A nanobody against an Undibacterium Dabb family protein

This site on a Dabb family protein from Undibacterium asks a binder to do several kinds of chemistry at once. A helical surface mixes greasy side chains with glutamines and a histidine, and beside it lie a strand with available backbone groups and a loop carrying a lysine. A binder has to cover the nonpolar parts without leaving buried polar groups unpaired. Every structure and outcome here is computed, and no binding has been measured.

Target sequence: MLGHIAAFSHHVLFCLKRPDSSEDRAQLLAALHALAQIEVVRGMHISLPAAPGHDPVVDRNYDLSLLLFFDSIEDEKTYQSHALHQKFIQENAALLGSVRVFDSFSQNSN

Starting nanobody (VHH): QVQLVESGGGLVQAGGSLRLSCAASGSISNAVKLGWYRQAPGKQRELVAAIFLGTYIKYADSVKGRFTLSRDNAKNTVYLQMNSLKPEDTAVYYCNVDLGGDYWGQGTQVTVSS

Structure prediction before any mutation:
């Protein structure tokens, strides 16, 4: 559906400290789903690397992906300061080995 | 493997300011934690200030309002601006990065005289 496109996206790729731990992965996944309660989040896609990606251009070097859509960069800042987001960091940062973050403005015409 | 080198420490009168810098040998943009700890003689190392996941900044209560943490990812550098310094801020200050594990600098001495 190519209707209204949110103005701002926040995309985080997470690497776990212990990528072979199914328990750690499940904990992080549940914590990511809880972020949907933050009202400024207009869309959420939580995903794993695609299994059939043999193309070397496809970067599969992460454990979980969080892609969030917002109506503005200001709404993303509201998300970052939200108590649930701070709780997420406080409770889950110890599971993480690294993160990569891609923040983008939409270039689609509405 | 990341090497961290602190600079900007020294001797300063109470009420003065110092700016600490920490240069990393590689990219720190992916780090889970970037910040500063300090250790006074006979005391345990304590958190001074850190950025978690690029957005959540925690300061020790004793430095809030006086110290400001910042970073420049293009230069792989973390900064600590220390204002209104007090003798109790005297310590060795250590840069810390958590990127697949903790990395530490060798420390820089800060001495605040009354």
């Amino acid at each position: 559906m190519l209707g209204h496109i949110a103005a701002f996206s926040h995309h985080v790729l997470f690497c776990l400290k212990r990528p072979d731990s199914s328990e750690d992965r499940a904990q992080l996944l549940a914590a990511l789903h809880a972020l949907a309660q933050i009202e400024v989040v207009r869309g959420m896609h939580i995903s794993l690397p695609a299994a059939p990606g043999h193309d070397p251009v496809v970067d599969r070097n992460y454990d979980l992906s969080l892609l969030l859509f917002f109506d503005s960069i200001e709404d993303e800042k509201t998300y970052q300061s939200h108590a649930l987001h701070q709780k997420f960091i406080q409770e889950n940062a110890a599971l993480l080995g690294s993160v990569r973050v891609f923040d983008s403005f939409s270039q689609n015409s509405n | 493997q990341v090497q961290l080198v602190e600079s900007g420490g020294g001797l300063v009168q109470a009420g003065g300011s110092l700016r600490l810098s920490c240069a990393a040998s590689g990219s720190i943009s992916n780090a889970v934690k970037l910040g500063w700890y300090r250790q006074a003689p006979g005391k345990q190392r304590e958190l001074v200030a850190a950025i978690f996941l690029g957005t959540y900044i925690k300061y020790a209560d004793s430095v809030k309002g006086r110290f400001t943490l910042s970073r420049d990812n293009a230069k792989n550098t973390v900064y600590l601006q220390m204002n209104s310094l007090k003798p109790e801020d005297t310590a060795v200050y250590y840069c810390n990065v958590d990127l697949g594990g903790d990395y530490w600098g060798q420390g820089t001495q800060v001495t605040v005289s009354s």

Residues are numbered sequentially along each chain, without an antibody numbering scheme. In the starting model, the binder's CDR1 and CDR3 meet the strand around target G97 to V99, while CDR2 rests on the helical surface around target I89. All swaps are in the binder, and each mutant is built on and compared with the baseline, the best design up to that point.

Modeling suggests that S29→D/F52→Y loosens binding. In the baseline, S29 in CDR1 grazes target V99, and F52 in CDR2 lies against target I89. The mutant has no dependable placement on the target. A new charge or hydroxyl beside these nonpolar residues could be costly, but the two effects cannot be separated.

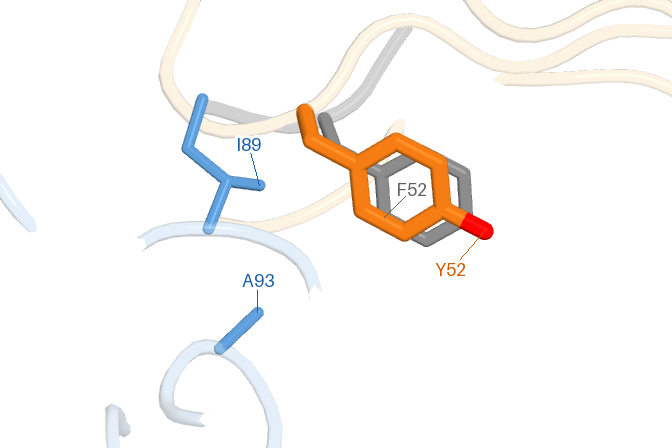
F52→Y near target I89 and A93, with the old side chain gray, the new one orange and target residues blue. Only one of the repeated predictions is pictured each time, with dashes for its possible hydrogen bonds; the text goes by what most predictions agree on, which may be fewer bonds.

G100→Y in CDR3 likely makes a far better binder. The glycine offers only a backbone hydrogen bond to target G97. Tyrosine keeps that bond and lays its ring against target K17, G97 and S98, and the added buried surface probably explains the gain. CDR2 also adjusts: binder L53 trades target L96 and V99 for F88, and binder Y56 reaches target Q80 and hydrogen-bonds to Q86. This mutant becomes the baseline.

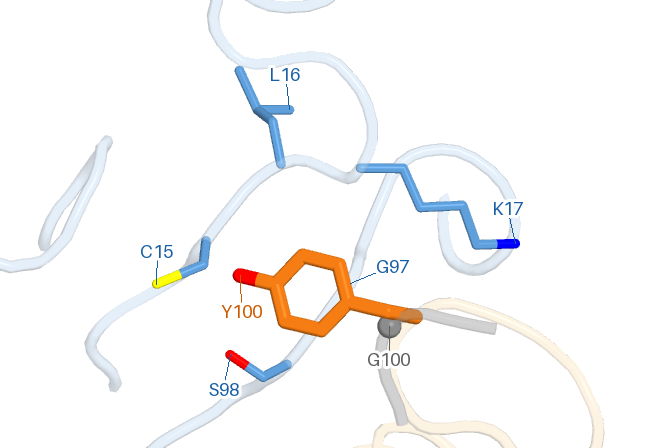
G100→Y beside target K17, G97 and S98.

Binding-wise, the F52→W/Y56→T mutant is predicted to be severely impaired. Both baseline CDR2 rings touch target I89, and Y56 also meets target Q80 and Q86. With one ring enlarged and the other removed, the model finds no convincing complex, and this pair alone cannot show which swap is responsible.

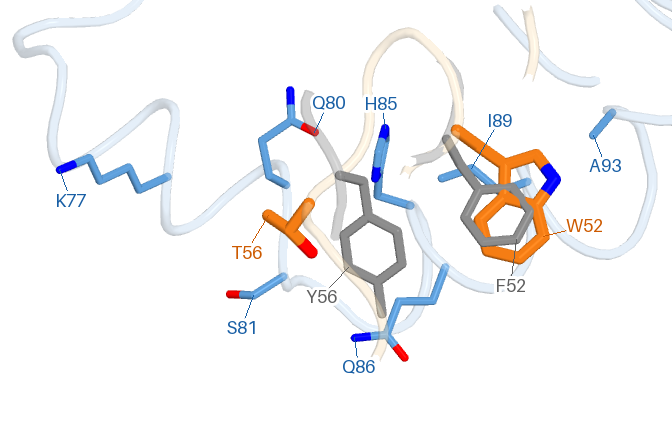
F52→W/Y56→T laid onto the baseline pose, near target Q80, H85, Q86 and I89.

S29→R/Y56→T is expected to lower affinity sharply. The binder's S29 is only a marginal neighbor of target V99, whereas Y56 spreads across the helical surface. Losing the ring looks the likelier cause, though the mutant's position is too uncertain to read new contacts from it.

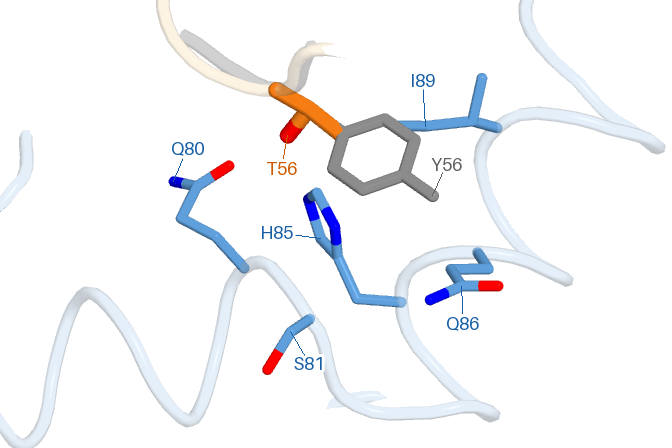
Y56→T laid onto the baseline pose, near target Q80, Q86 and I89.

With K33→A/Y100→G, predicted affinity falls steeply. Binder position 33 in CDR1 has no lasting target contact as either residue. Glycine at 100 retains the backbone bond to target G97 but gives up the ring contacts, and binder L53 slips back toward target L96 and V99. This largely undoes the effects of G100→Y, which is probably enough to explain the loss.

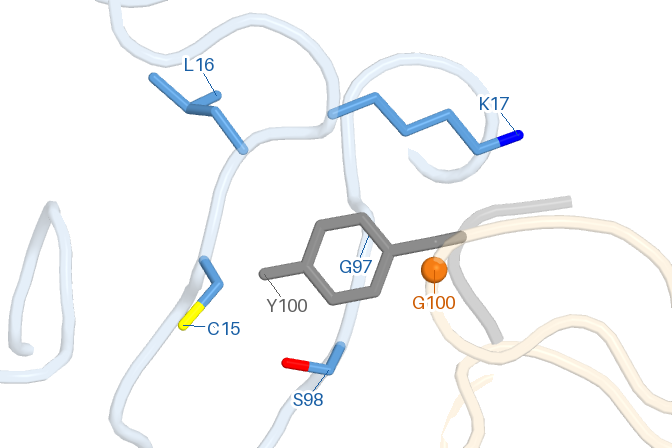
Y100→G beside target K17, G97 and S98.

F52→W by itself shows greatly reduced binding in the prediction. The phenylalanine's contact with target I89 gives way to a complex that cannot be placed reliably. Tryptophan is also aromatic, but it is larger and carries a polar NH, so this spot appears particular about the size or polarity of the ring.

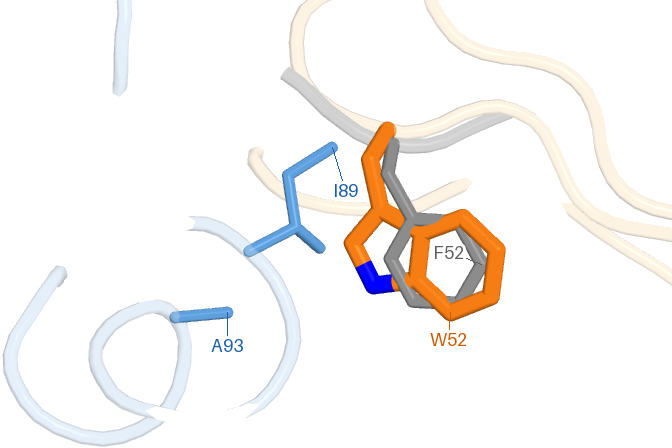
F52→W laid onto the baseline pose, near target I89 and A93.

The modeled complex suggests that T55→S/Y100→G loosens binding considerably. Serine at 55 in CDR2 preserves the threonine's hydrogen bond to target Q80. The CDR3 ring is gone again, however, and binder F52 and L53 lose touch with target I89 and F88, respectively. The missing tyrosine is the likelier cause, although serine is not tested separately.

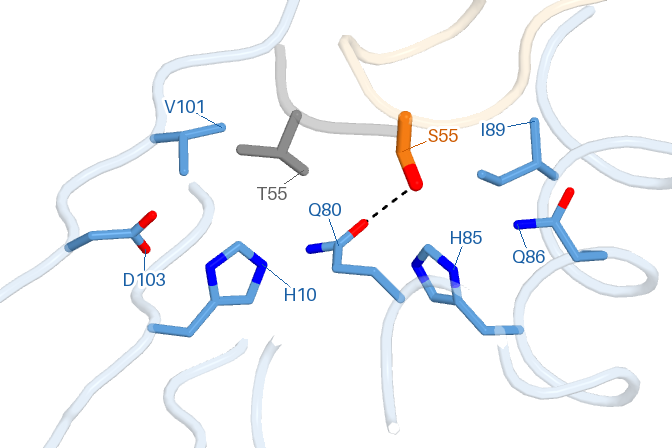
T55→S near target H10, Q80 and H85.

Y56→T alone likely makes a far poorer binder. The tyrosine spans target Q80, Q86 and I89 and hydrogen-bonds to Q86, and with threonine there the model settles on no trustworthy arrangement. On this baseline, the swap would suffice to account for both earlier double mutants that contain it.

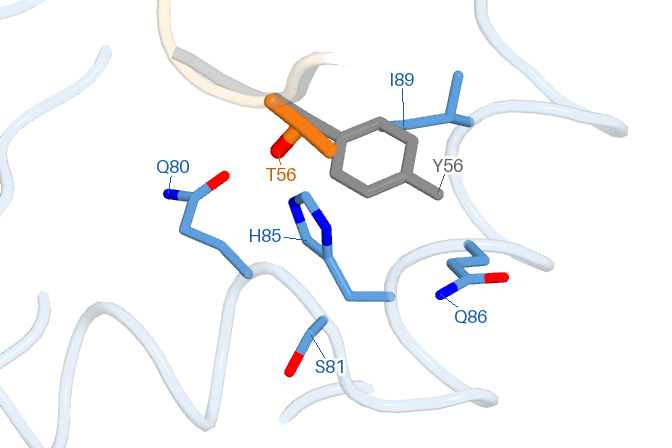
Y56→T laid onto the baseline pose, near target Q80, Q86 and I89.

Predicted binding of the Y56→L mutant is impaired. Leucine still touches target I89, but it loses the tyrosine's contacts with target Q80 and Q86, including the hydrogen bond. A purely nonpolar side chain seems to serve only the greasy part of this mixed patch.

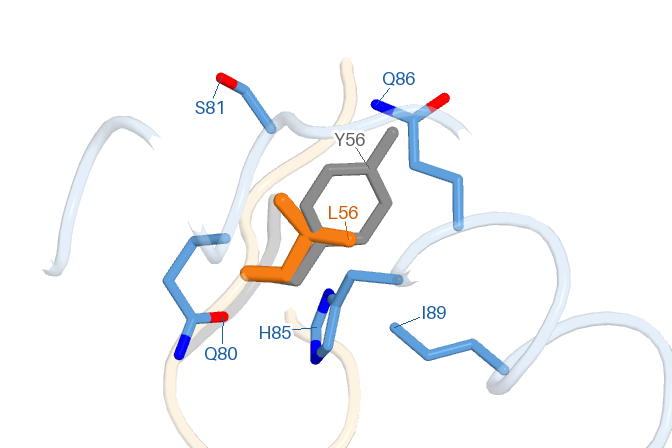
Y56→L among target Q80, Q86 and I89.

V32→A/T55→M is expected to lower affinity. In CDR1, alanine keeps the valine's contact with target L96 but no longer reaches G97 or S98. Methionine at 55 exchanges the hydrogen bond to target Q80 for contact with H10 and H85, and binder Y56 loses its bond to target Q86. New contacts elsewhere, including a salt bridge from binder D98 to target K17, apparently do not compensate. Either swap could be the cause.

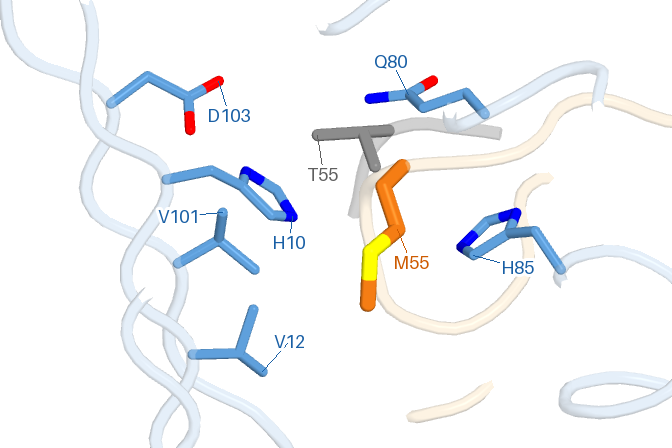
T55→M near target H10, Q80 and H85.

With Y56→T/G101→D, predicted affinity rises. In place of the tyrosine's bond to target Q86, threonine now hydrogen-bonds to target Q80 and nestles against H85 and I89. Binder V32 regains target A93, and binder D98 forms a salt bridge with target K17. In CDR3, G101 only brushes K17, and the aspartate makes no persistent contact. Since Y56→T alone is strongly unfavorable, its benefit here depends on D101, in a way the contacts do not explain. Aspartate may restrict the loop or favor the nearby lysine's charge, but it is not tested alone. Both swaps enter the baseline.

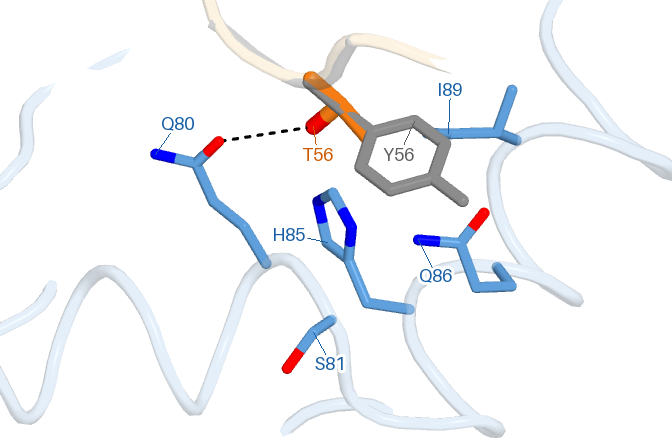
Y56→T near target Q80, H85 and I89.

The L34→V mutant shows about the same modeled binding as the baseline. Neither side chain at this CDR1 position engages the target, consistent with a conservative change away from the interface. The baseline keeps leucine.

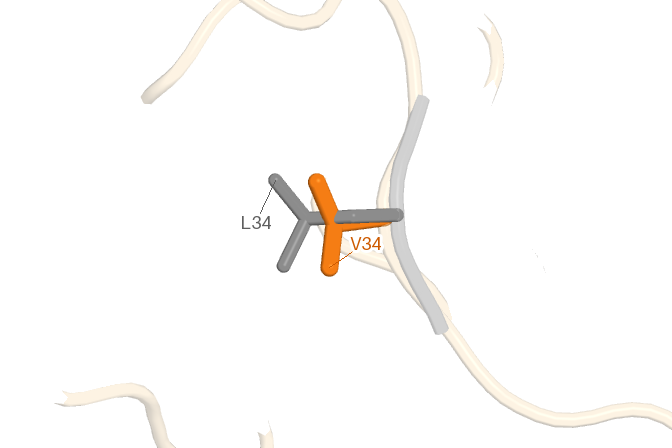
L34→V, with no target residue close enough to draw.

The model suggests that S29→R/D98→A tightens binding. Arginine loses the serine's glancing contact with target V99 and finds no steady partner. Alanine in CDR3 gives up the salt bridge to target K17 and only skims target G97. These contacts do not explain the gain, and neither swap can take the credit alone. The salt bridge does appear dispensable in this setting, and both swaps are carried forward.

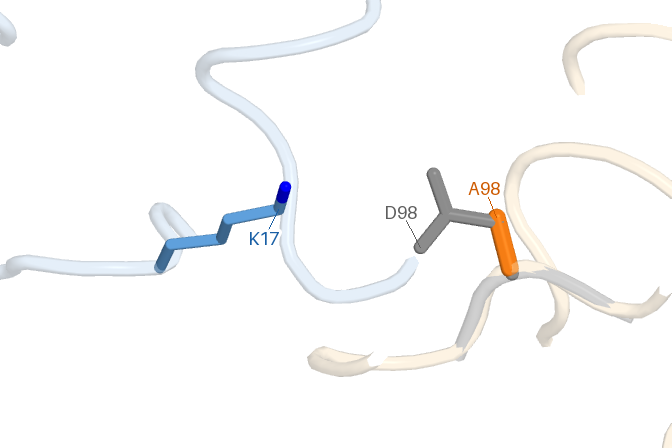
D98→A near target K17.

L34→V/Y100→F is likely on par with the baseline. Position 34 again stays clear of the target. Phenylalanine loses a hydrogen bond that the tyrosine makes to target S98, but keeps the backbone bond to G97, covers the same residues and also reaches target C15. The ring therefore seems to matter more than the hydroxyl. The baseline is unchanged.

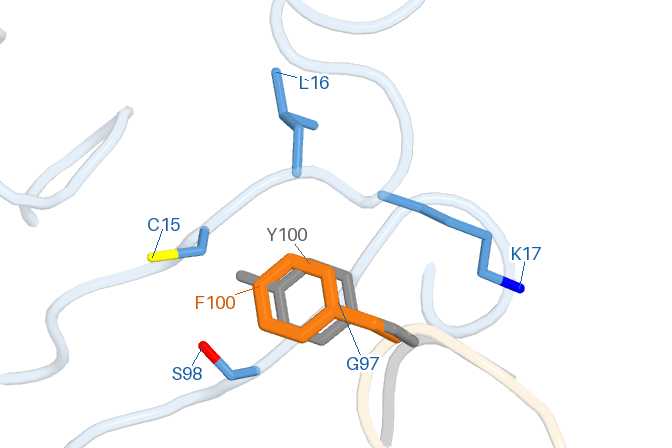
Y100→F beside target C15, K17, G97 and S98.

Binding-wise, F52→K/Y100→P is computed to be heavily impaired, and no credible docking emerges. Lysine puts a charge where the binder's phenylalanine meets target I89. Proline removes the aromatic ring and the backbone NH, which may disrupt pairing with target G97. Either change could plausibly do the damage.

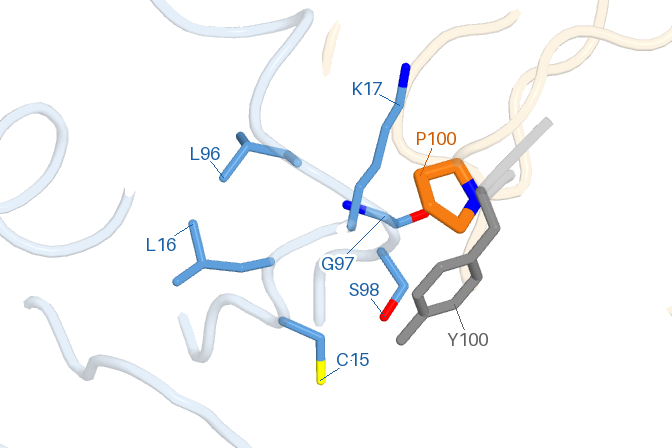
Y100→P laid onto the baseline pose, near target K17, G97 and S98.

N30→S in CDR1 is expected to leave affinity about intact. The backbone hydrogen bond to target V99 survives, and serine adds a side-chain bond to that residue's backbone without evident benefit. This position seems to work mainly through its main chain, and the baseline keeps asparagine.

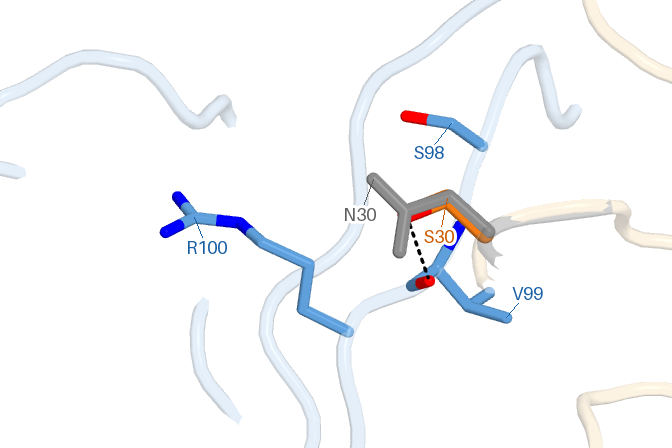
N30→S beside target S98, V99 and R100.

The best design overall carries S29→R/Y56→T/D98→A/Y100 in place of glycine/G101→D. It is predicted to bind far better than the starting nanobody, and its interface is modeled with confidence.

Final sequence: QVQLVESGGGLVQAGGSLRLSCAASGSIRNAVKLGWYRQAPGKQRELVAAIFLGTTIKYADSVKGRFTLSRDNAKNTVYLQMNSLKPEDTAVYYCNVALYDDYWGQGTQVTVSS

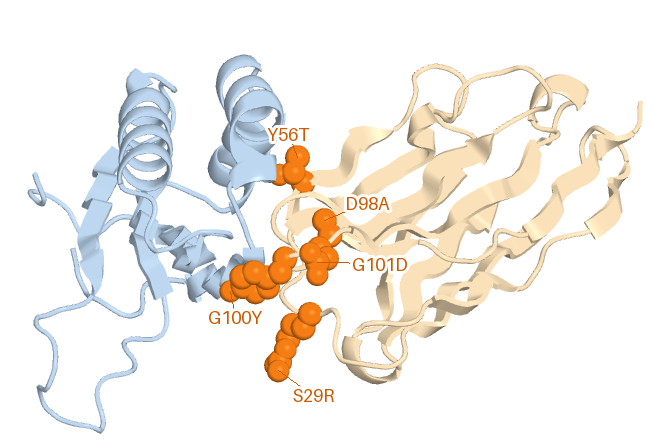
The final complex, with the target pale blue, the binder pale orange and the side chains that differ from the start as orange spheres.

Along the target's strand, the predictions favor backbone pairing from binder positions 30 and 100 to target V99 and G97. The clearest gain comes from an aromatic ring at 100 covering target K17, G97 and S98, with tyrosine and phenylalanine performing alike. Binder V32 and L99 add nonpolar contact nearby. On the helical surface, the favored designs keep F52 against target I89 and L53 against F88 and I89. Position 56 does best with a side chain that both touches I89 and hydrogen-bonds to a target glutamine: tyrosine, or threonine when accompanied by D101. R29 and A98 are favored as a pair, with no need for a salt bridge from 98 to target K17.

The predictions argue against tryptophan at 52, leucine at 56, and threonine at 56 without D101. Glycine at 100 is also disfavored. Proline at 100, tyrosine or lysine at 52, aspartate at 29, alanine at 32 and methionine at 55 appear only in unfavorable pairs, so the case against each is less certain.